The nanobody covered a surface of the Listeria Tox-MPTase4 domain-containing protein that ran from the strands near its N terminus, across a short loop, to a largely hydrophobic helix face. CDR2 and the framework met the strands, and all three CDRs reached the helix.

Target sequence: MEVVQKGDGTLAYAPKSDFHSPQLNIDGNASYSALMHEQQHYLDDLANGFPGNEFNFQVTNRLKSEFHAYMKEIKIAEQAGNKILANQLFENYIREKNQILYGVSNY

Starting nanobody: QVQLQESGGGLVQPGGSLRLSCAASGSTISTSIVGWYRQAPGKQREPVAISLKGGITVYAEPVKGRFTISRDNAQNKVYLQMNSLKPEDTAVYYCWLISKALGTGSWGQGTQVTVSS

Computed backbone of the complex, before any changes:
């Protein structure tokens, strides 16, 4: 995995593609919780043998990876005693799950 | 309160080596994500090497195979071994640390690395 900064302020794990190896796009202002979310995507991709972009963005696989990543953040928040954040993270997970399943957007 | 103090920068010829050191206080590196960023003149600060949780290290493509990030948990220090240095590596190098307790990252003051004939 390589580290990049695309300059758009985003934090994201990108699986390998025809154009690059797996990448972590990182902004130095990213939160600890957000970094652990993207590291979980890397760990899941590693466990699957780095199957590439097409596999990782299939609906079923994307749902599993986002569940694991949000559960990591929720566990971190709960261990810190921050139930408000844990509940917000769960709501964020439900929102993303619905977007993946139904294609809902805030246009 | 976290403080990060870099050392080991300087002027070096192309092909040479330097070892940067970052001493951390107010936070424990063994439970943190740590790394090195650099900023060249006229450019944005960019990641160079990051040591994630669980022994995972990641490098920017231009430095891969030449630079190595490492930790000394007993001394609470982070290192960047820089080999086969090129003029393109000329920048101010910053130590960076983030932990669960902090929530956001902390920065050192930077150390200048200059690679020139």
């Amino acid at each position: 995995m390589e580290v990049v900064q695309k300059g758009d302020g985003t934090l994201a794990y990108a699986p390998k593609s025809d154009f690059h190896s797996p990448q972590l796009n990182i902004d130095g202002n990213a939160s600890y919780s957000a970094l652990m979310h993207e590291q979980q995507h890397y760990l899941d991709d590693l466990a699957n043998g780095f199957p590439g972009n097409e596999f990782n963005f299939q609906v079923t696989n994307r749902l599993k990876s986002e569940f694991h990543a949000y559960m990591k953040e929720i566990k971190i928040a709960e261990q810190a005693g921050n139930k408000i954040l844990a509940n917000q993270l769960f709501e964020n997970y439900i929102r993303e799950k619905n977007q993946i399943l139904y294609g809902v957007s805030n246009y | 309160q976290v403080q990060l103090q870099e050392s080991g920068g300087g002027l070096v010829q192309p092909g040479g080596s330097l070892r940067l050191s970052c001493a951390a206080s107010g936070s424990t590196i063994s439970t943190s994500i740590v790394g090195w960023y650099r900023q060249a003149p006229g450019k944005q600060r960019e990641p160079v090497a990051i040591s994630l949780k669980g022994g995972i290290t990641v490098y920017a493509e231009p430095v891969k195979g030449r630079f190595t990030i490492s930790r000394d948990n007993a001394q609470n220090k982070v290192y960047l071994q820089m080999n086969s240095l090129k003029p393109e590596d000329t920048a101010v190098y910053y130590c960076w640390l983030i932990s669960k307790a902090l929530g956001t990252g902390s920065w050192g003051q930077g150390t200048q690395v200059t690679v020139s004939s």

All structures and binding effects described here came from computation, not experiment. Residues are numbered sequentially along each chain, not by an antibody scheme. Every mutation was made in the binder, on the best design so far, called the template.

## Mutant 1

The mutant p.Ile50Gly/p.Ile56Trp/p.Lys100Ile was far inferior to the starting design by the score. In the template, CDR2 Ile50 grazed target Val3, Ile56 lay against target Tyr42, and CDR3 Lys100 touched target Tyr32 and Ile76 while hydrogen-bonding to Gln79. The mutant could not be placed reliably, leaving the cause unresolved.

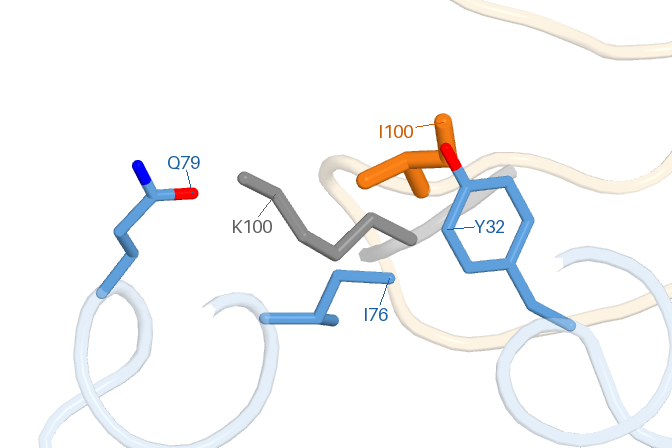
The mutation p.Lys100Ile overlaid on the template pose, with the old side chain gray, the new one orange and target Tyr32, Ile76 and Gln79 blue. Only one of the repeated predictions is pictured each time, with dashes for its possible hydrogen bonds; the text goes by what most predictions agree on, which may be fewer bonds.

## Mutant 2

Predicted affinity fell sharply with p.Ile56Lys/p.Ile98Met/p.Lys100Met, and no dependable complex emerged. CDR3 Ile98 had rested on target Ser31, Tyr32 and Leu35. Lysine at binder position 56 put a charge where a hydrocarbon had met target Tyr42, a plausible but unisolated cost.

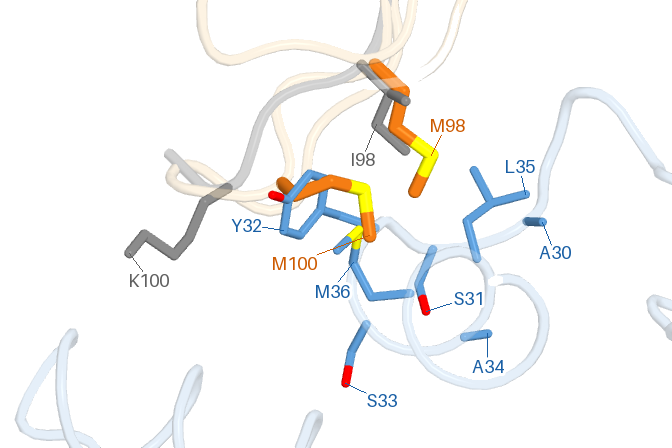
The mutations p.Ile98Met/p.Lys100Met overlaid on the template pose, beside target Ala30 through Met36.

## Mutant 3

The combination p.Lys53Trp/p.Val58Trp/p.Lys100Arg greatly underperformed in silico. In CDR2, Lys53 had contacted target Tyr32, Met36 and Gln39, and Val58 had covered target Met1 and Val3. Two tryptophans may have been too bulky for these sites, although no trustworthy pose was available to show this.

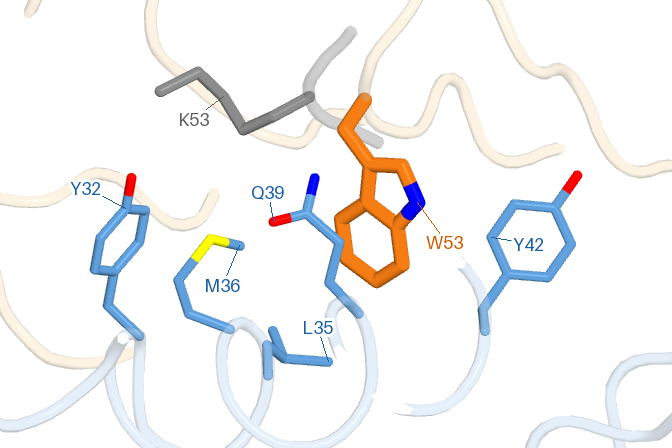
The mutation p.Lys53Trp with target Tyr32, Leu35, Met36, Gln39 and Tyr42.

## Mutant 4

Predicted affinity rose with p.Lys53Val/p.Ser99Thr/p.Thr104Leu, which became the template. Val53 replaced the lysine's hydrogen bond to target Tyr32 with nonpolar packing, keeping the Met36 contact and the backbone hydrogen bond to Gln39. Binder Thr31, Leu52 and Ile56 gained contacts with target Tyr32, Gln39 and Leu43, respectively, while binder Trp96 lost its hydrogen bond to target Gly28.

In CDR3, Thr99 and Leu104 hardly engaged the target. A closer fit of valine against the helix was therefore the likeliest explanation, though it was not tested alone.

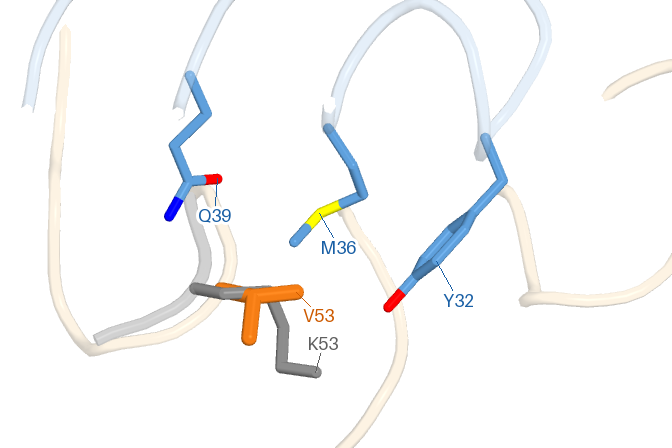
The mutation p.Lys53Val with target Tyr32, Met36 and Gln39.

## Mutant 5

The pair p.Ile33Val/p.Leu52Glu was predicted to impair binding severely and gave no reliable pose. CDR1 Ile33 had lain against target Tyr32 and Leu35, and CDR2 Leu52 against target Leu24 and Gln39. Shortening one side chain and charging the other probably disrupted this mostly nonpolar patch.

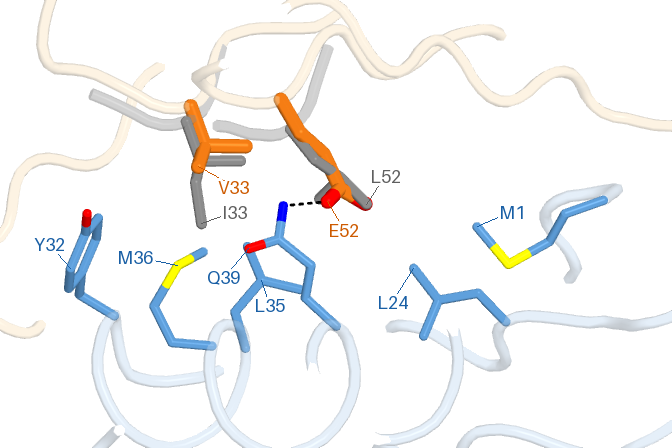
The mutations p.Ile33Val/p.Leu52Glu near target Leu24, Tyr32, Leu35 and Gln39.

## Mutant 6

With p.Ile98Met/p.Lys100Ile, predicted affinity was essentially unchanged, and the template was kept. Met98 extended its reach to target Ala30 and Leu35, and Ile100 to target Ile76. Binder Pro47 and Leu52, however, lost touch with target Ile26 and Leu24, respectively, so gains in CDR3 may have been offset at the strands.

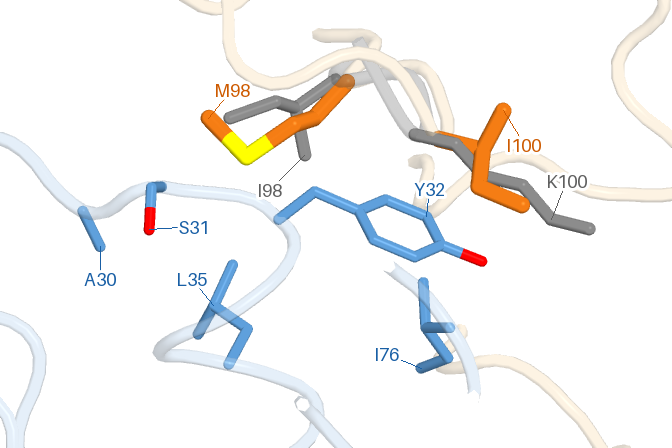
The mutations p.Ile98Met/p.Lys100Ile near target Ala30, Tyr32, Leu35 and Ile76.

## Mutant 7

The mutant p.Ile33Trp/p.Val53Met/p.Trp96Gln was inferior by the score. Trp33 spread over target Leu24, Leu35 and Met36 and hydrogen-bonded to Gln39, while CDR3 Gln96 exchanged packing on target Leu35 for a hydrogen bond to the Gly28 backbone. Binder positions 31, 33 and 53 all lost their hold on target Tyr32, which may have outweighed the additions.

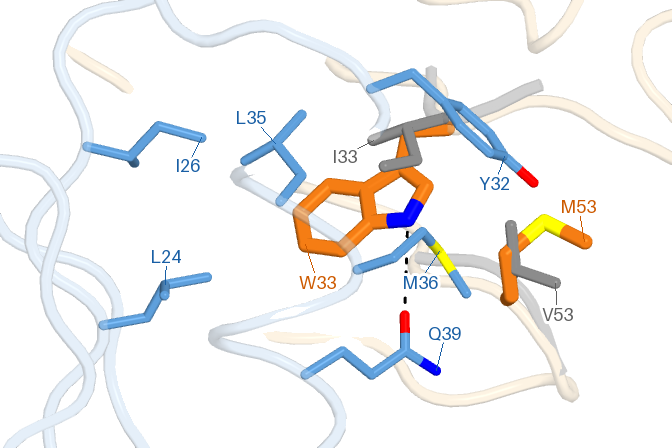
The mutations p.Ile33Trp/p.Val53Met near target Leu24, Tyr32, Leu35, Met36 and Gln39.

## Mutant 8

Predicted affinity decreased with p.Ile98Phe/p.Leu102Phe, both in CDR3. Phe98 reached target Ala30 and Leu35 but left Tyr32, and framework Pro47 parted from target Ile26. Binder position 102 made no lasting contact before or after, suggesting that the ring at 98 was the poorer fit.

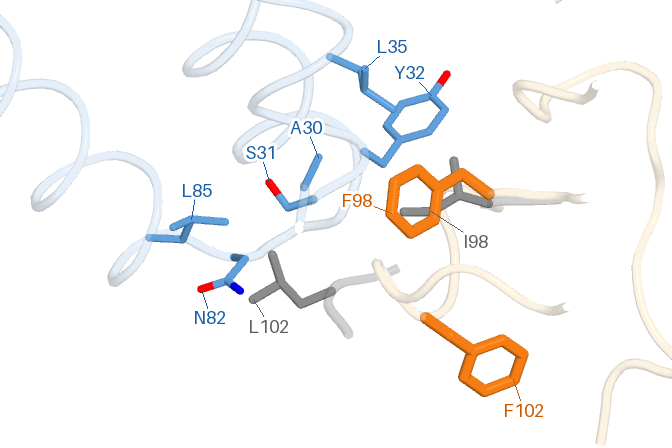
The mutations p.Ile98Phe/p.Leu102Phe with target Ala30, Tyr32, Leu35, Asn82 and Leu85.

## Mutant 9

In silico, p.Ile33Pro/p.Ile50Lys/p.Val53Ile underperformed by a wide margin, and its placement was uncertain. Proline may have distorted the backbone where binder Ile33 had met target Tyr32 and Leu35, and Lys50 introduced a charge near target Val3. The conservative change at binder position 53 could not be judged separately.

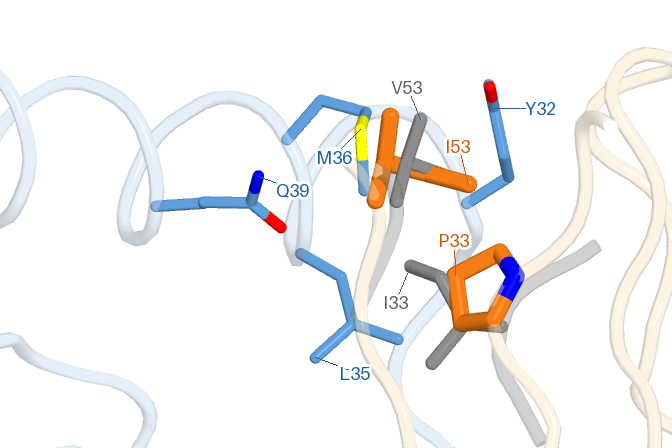
The mutations p.Ile33Pro/p.Val53Ile with target Tyr32, Leu35, Met36 and Gln39.

## Mutant 10

The set p.Leu52Gly/p.Val58Tyr/p.Ile98Pro was predicted to impair binding. The nanobody adopted a different pose, with Tyr58 on target Phe67, Phe90, Tyr93 and Ile94, and Pro98 on target Ile74 and Glu78. Replacing the side chains that had held target Leu24, Val3 and Tyr32 probably undermined the original site.

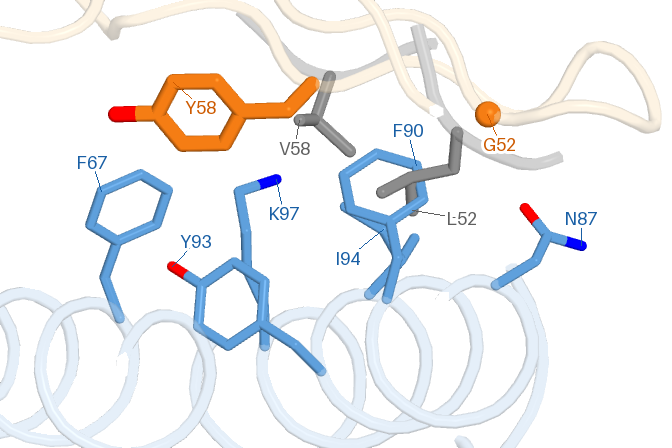
The mutations p.Leu52Gly/p.Val58Tyr near target Phe67, Asn87, Phe90, Tyr93 and Ile94, with the template overlaid on the new pose.

## Mutant 11

A steep fall in predicted affinity followed p.Leu52Thr/p.Tyr59Gln/p.Ile98Thr, with no convincing complex. CDR2 Tyr59 had bonded to target Val3 through its backbone, which glutamine could also do. The threonines were the likelier cause, offering less nonpolar surface to target Leu24 and Tyr32.

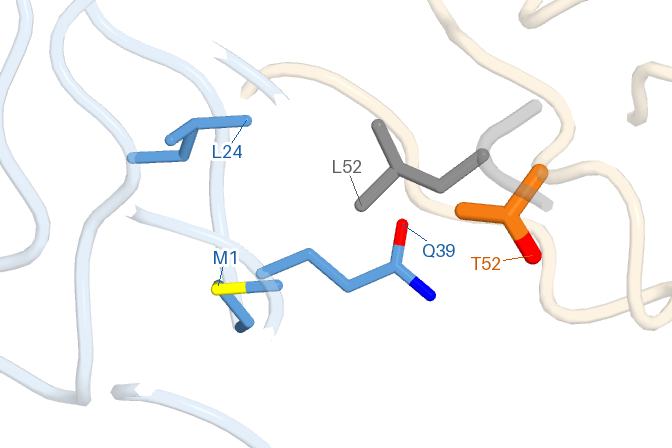
The mutation p.Leu52Thr overlaid on the template pose, with target Met1, Leu24 and Gln39.

## Mutant 12

The mutant p.Leu52Pro/p.Ile98Leu proved far inferior by the score and had no well-defined pose. Leucine preserved the hydrophobic character of binder position 98 beside target Ser31 and Tyr32. Proline was the more drastic change and may have bent CDR2 away from target Leu24 and Gln39.

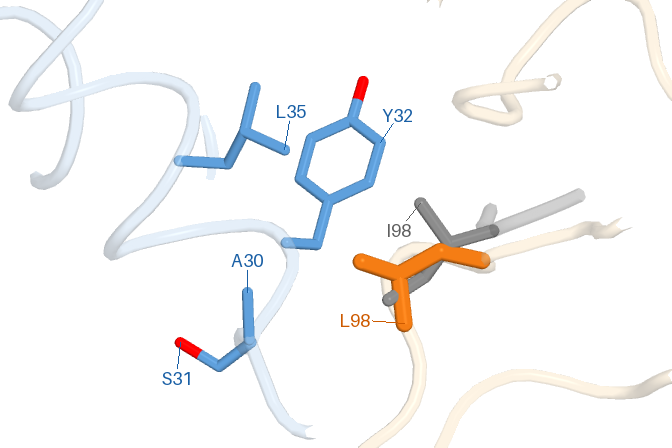
The mutation p.Ile98Leu with target Ala30, Ser31, Tyr32 and Leu35.

## Mutant 13

The combination p.Ile29Val/p.Val58Ala/p.Tyr59Lys outperformed the template in silico and replaced it. Ala58 still touched target Met1 and Val3, and Lys59 kept the backbone pairing with target Val3 while extending it to Met1. CDR1 position 29 stayed out of steady contact. The smaller residue at 58 may have let the backbones pair more fully, but the mutations were not separated.

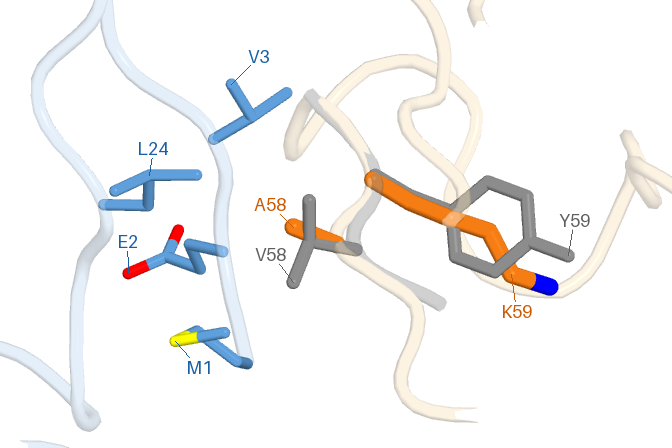
The mutations p.Val58Ala/p.Tyr59Lys with target Met1, Glu2, Val3 and Leu24.

## Mutant 14

Predicted affinity increased with p.Ile98Ala/p.Thr99Ser, and both mutations were carried forward. Ala98 kept target Tyr32 but released Ser31, while the restored Ser99 only brushed that tyrosine. Framework Tyr37 and Gln44 gained hydrogen bonds to the target's Gly28 backbone and Asp27, respectively, and binder Ile33 reached target Met36.

Binder Pro47 and Trp107 lost contacts with target Ile26 and Gly28. On balance, less bulk at 98 may have allowed the binder to settle better against the target loop.

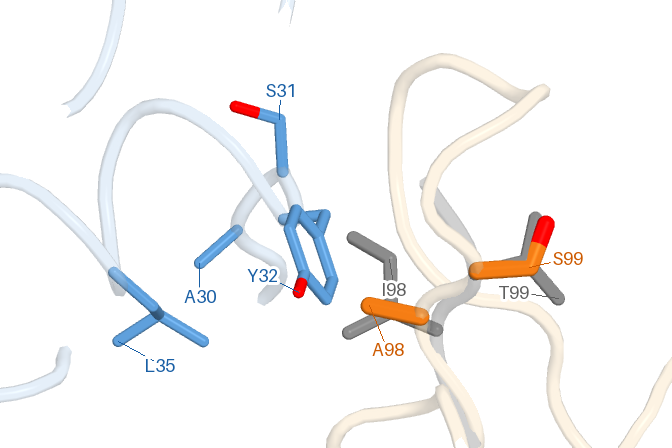
The mutations p.Ile98Ala/p.Thr99Ser with target Ala30, Ser31, Tyr32 and Leu35.

## Mutant 15

The set p.Ala58Arg/p.Leu104Ile/p.Gly105Gln was predicted to impair binding greatly. In the new template, Ala58 sat among target Met1, Val3 and Leu24, Leu104 lay along target Asn29 to Ser31, and Gly105 hydrogen-bonded through its backbone to target Asn29 and Ala30. Arginine and glutamine may have crowded these close approaches, but the mutant could not be positioned with confidence.

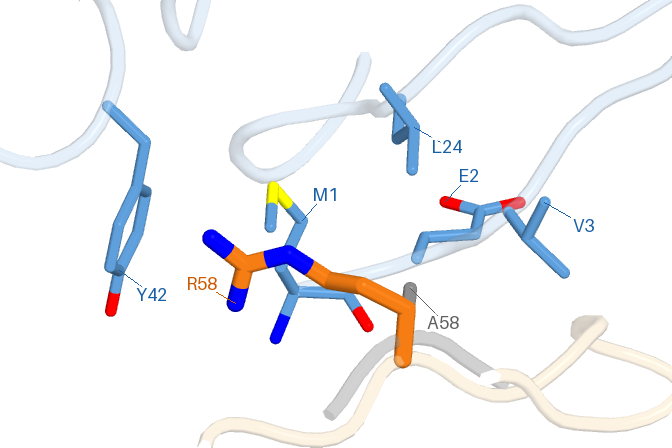
The mutation p.Ala58Arg overlaid on the template pose, near target Met1, Glu2, Val3 and Leu24.

## Mutant 16

By the score, p.Ile33Val/p.Ile56Leu/p.Ala98Phe was far inferior. Val33 no longer reached target Met36, Leu56 lost target Leu43, and Phe98 again met target Ala30, Ser31 and Leu35 instead of Tyr32. Binder Thr31 regained its bond to target Tyr32, but the hydrogen bonds from framework Tyr37 and Gln44 disappeared. Thinner packing on the helix and crowding at the loop probably both contributed.

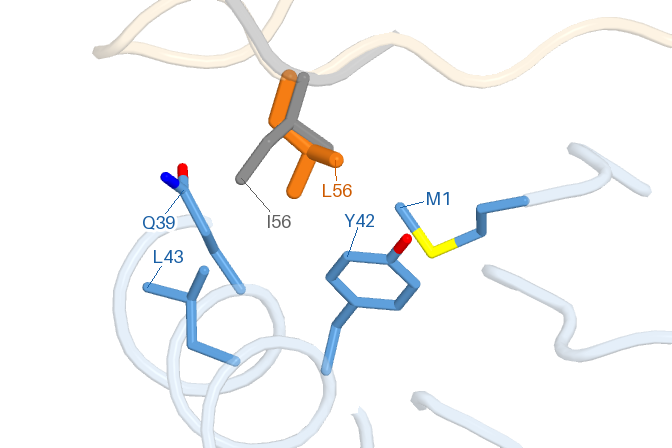
The mutation p.Ile56Leu with target Met1, Gln39, Tyr42 and Leu43.

## Mutant 17

Predicted affinity fell steeply with p.Ile33Asp/p.Val53Arg/p.Gly103Ala, and no credible pose was found. Binder Ile33 and Val53 had both covered target Tyr32 and Met36, where burying charges would be expected to cost energy. CDR3 Gly103 had only skimmed target Ser31 and Tyr32.

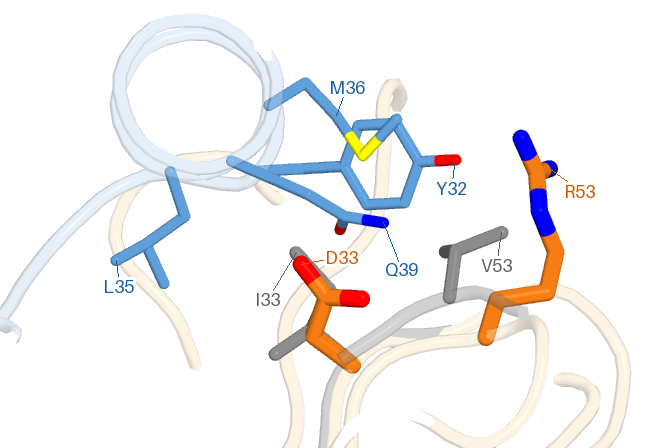
The mutations p.Ile33Asp/p.Val53Arg overlaid on the template pose, with target Tyr32, Leu35, Met36 and Gln39.

## Mutant 18

The pair p.Ile33Asn/p.Leu52Ser strongly underperformed in silico and yielded no reliable complex. Small polar side chains presumably could not replace the packing of binder Ile33 on target Tyr32, Leu35 and Met36, or of binder Leu52 on target Leu24 and Gln39.

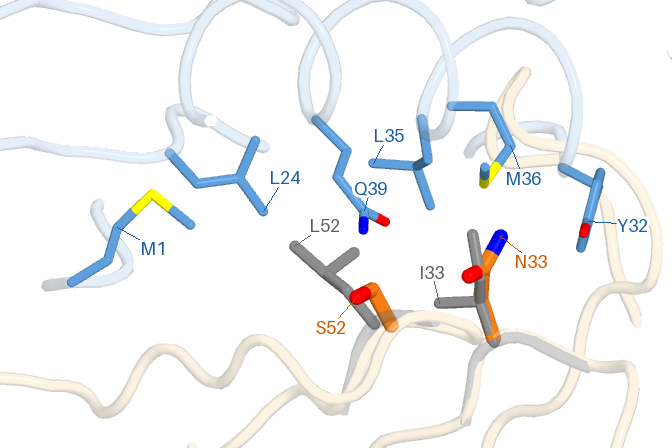
The mutations p.Ile33Asn/p.Leu52Ser overlaid on the template pose, near target Leu24, Tyr32, Leu35, Met36 and Gln39.

## The resulting interface

Mutant 14 was the best design overall, far superior to the start by the score and with a confidently predicted interface. Its net changes were p.Ile29Val/p.Lys53Val/p.Val58Ala/p.Tyr59Lys/p.Ile98Ala/p.Thr104Leu.

Final nanobody: QVQLQESGGGLVQPGGSLRLSCAASGSTVSTSIVGWYRQAPGKQREPVAISLVGGITAKAEPVKGRFTISRDNAQNKVYLQMNSLKPEDTAVYYCWLASKALGLGSWGQGTQVTVSS

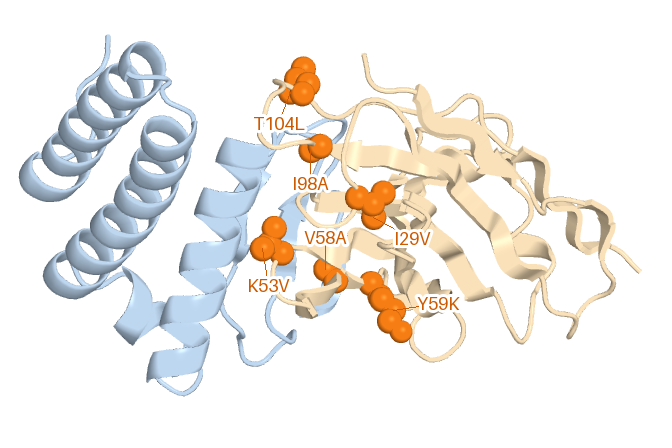
The final complex, with the target pale blue, the binder pale orange and side chains that differ from the start shown as orange spheres.

Because mutations always came in groups, preferences at single positions remained inferences. Against the target helix and neighbouring Leu24, the predictions favored medium-sized aliphatic binder residues: Ile33 and Val53 on target Tyr32 and Met36, Leu52 between target Leu24 and Gln39, and Ile56 on target Tyr42 and Leu43. Every mutant that altered binder position 33, 52 or 56 underperformed, even when the substitution was conservative.

At the target's strands and loop, the predictions favored alanine at binder positions 58 and 98. These small residues accompanied backbone pairing by binder Lys59 and Gly105, packing by Leu104, and hydrogen bonds from Tyr37, Gln44 and Trp96. The predictions argued against charged, small polar or proline residues at binder positions 33 and 52, large side chains at 58, an aromatic ring at 98, and extra contacts gained at the expense of target Tyr32.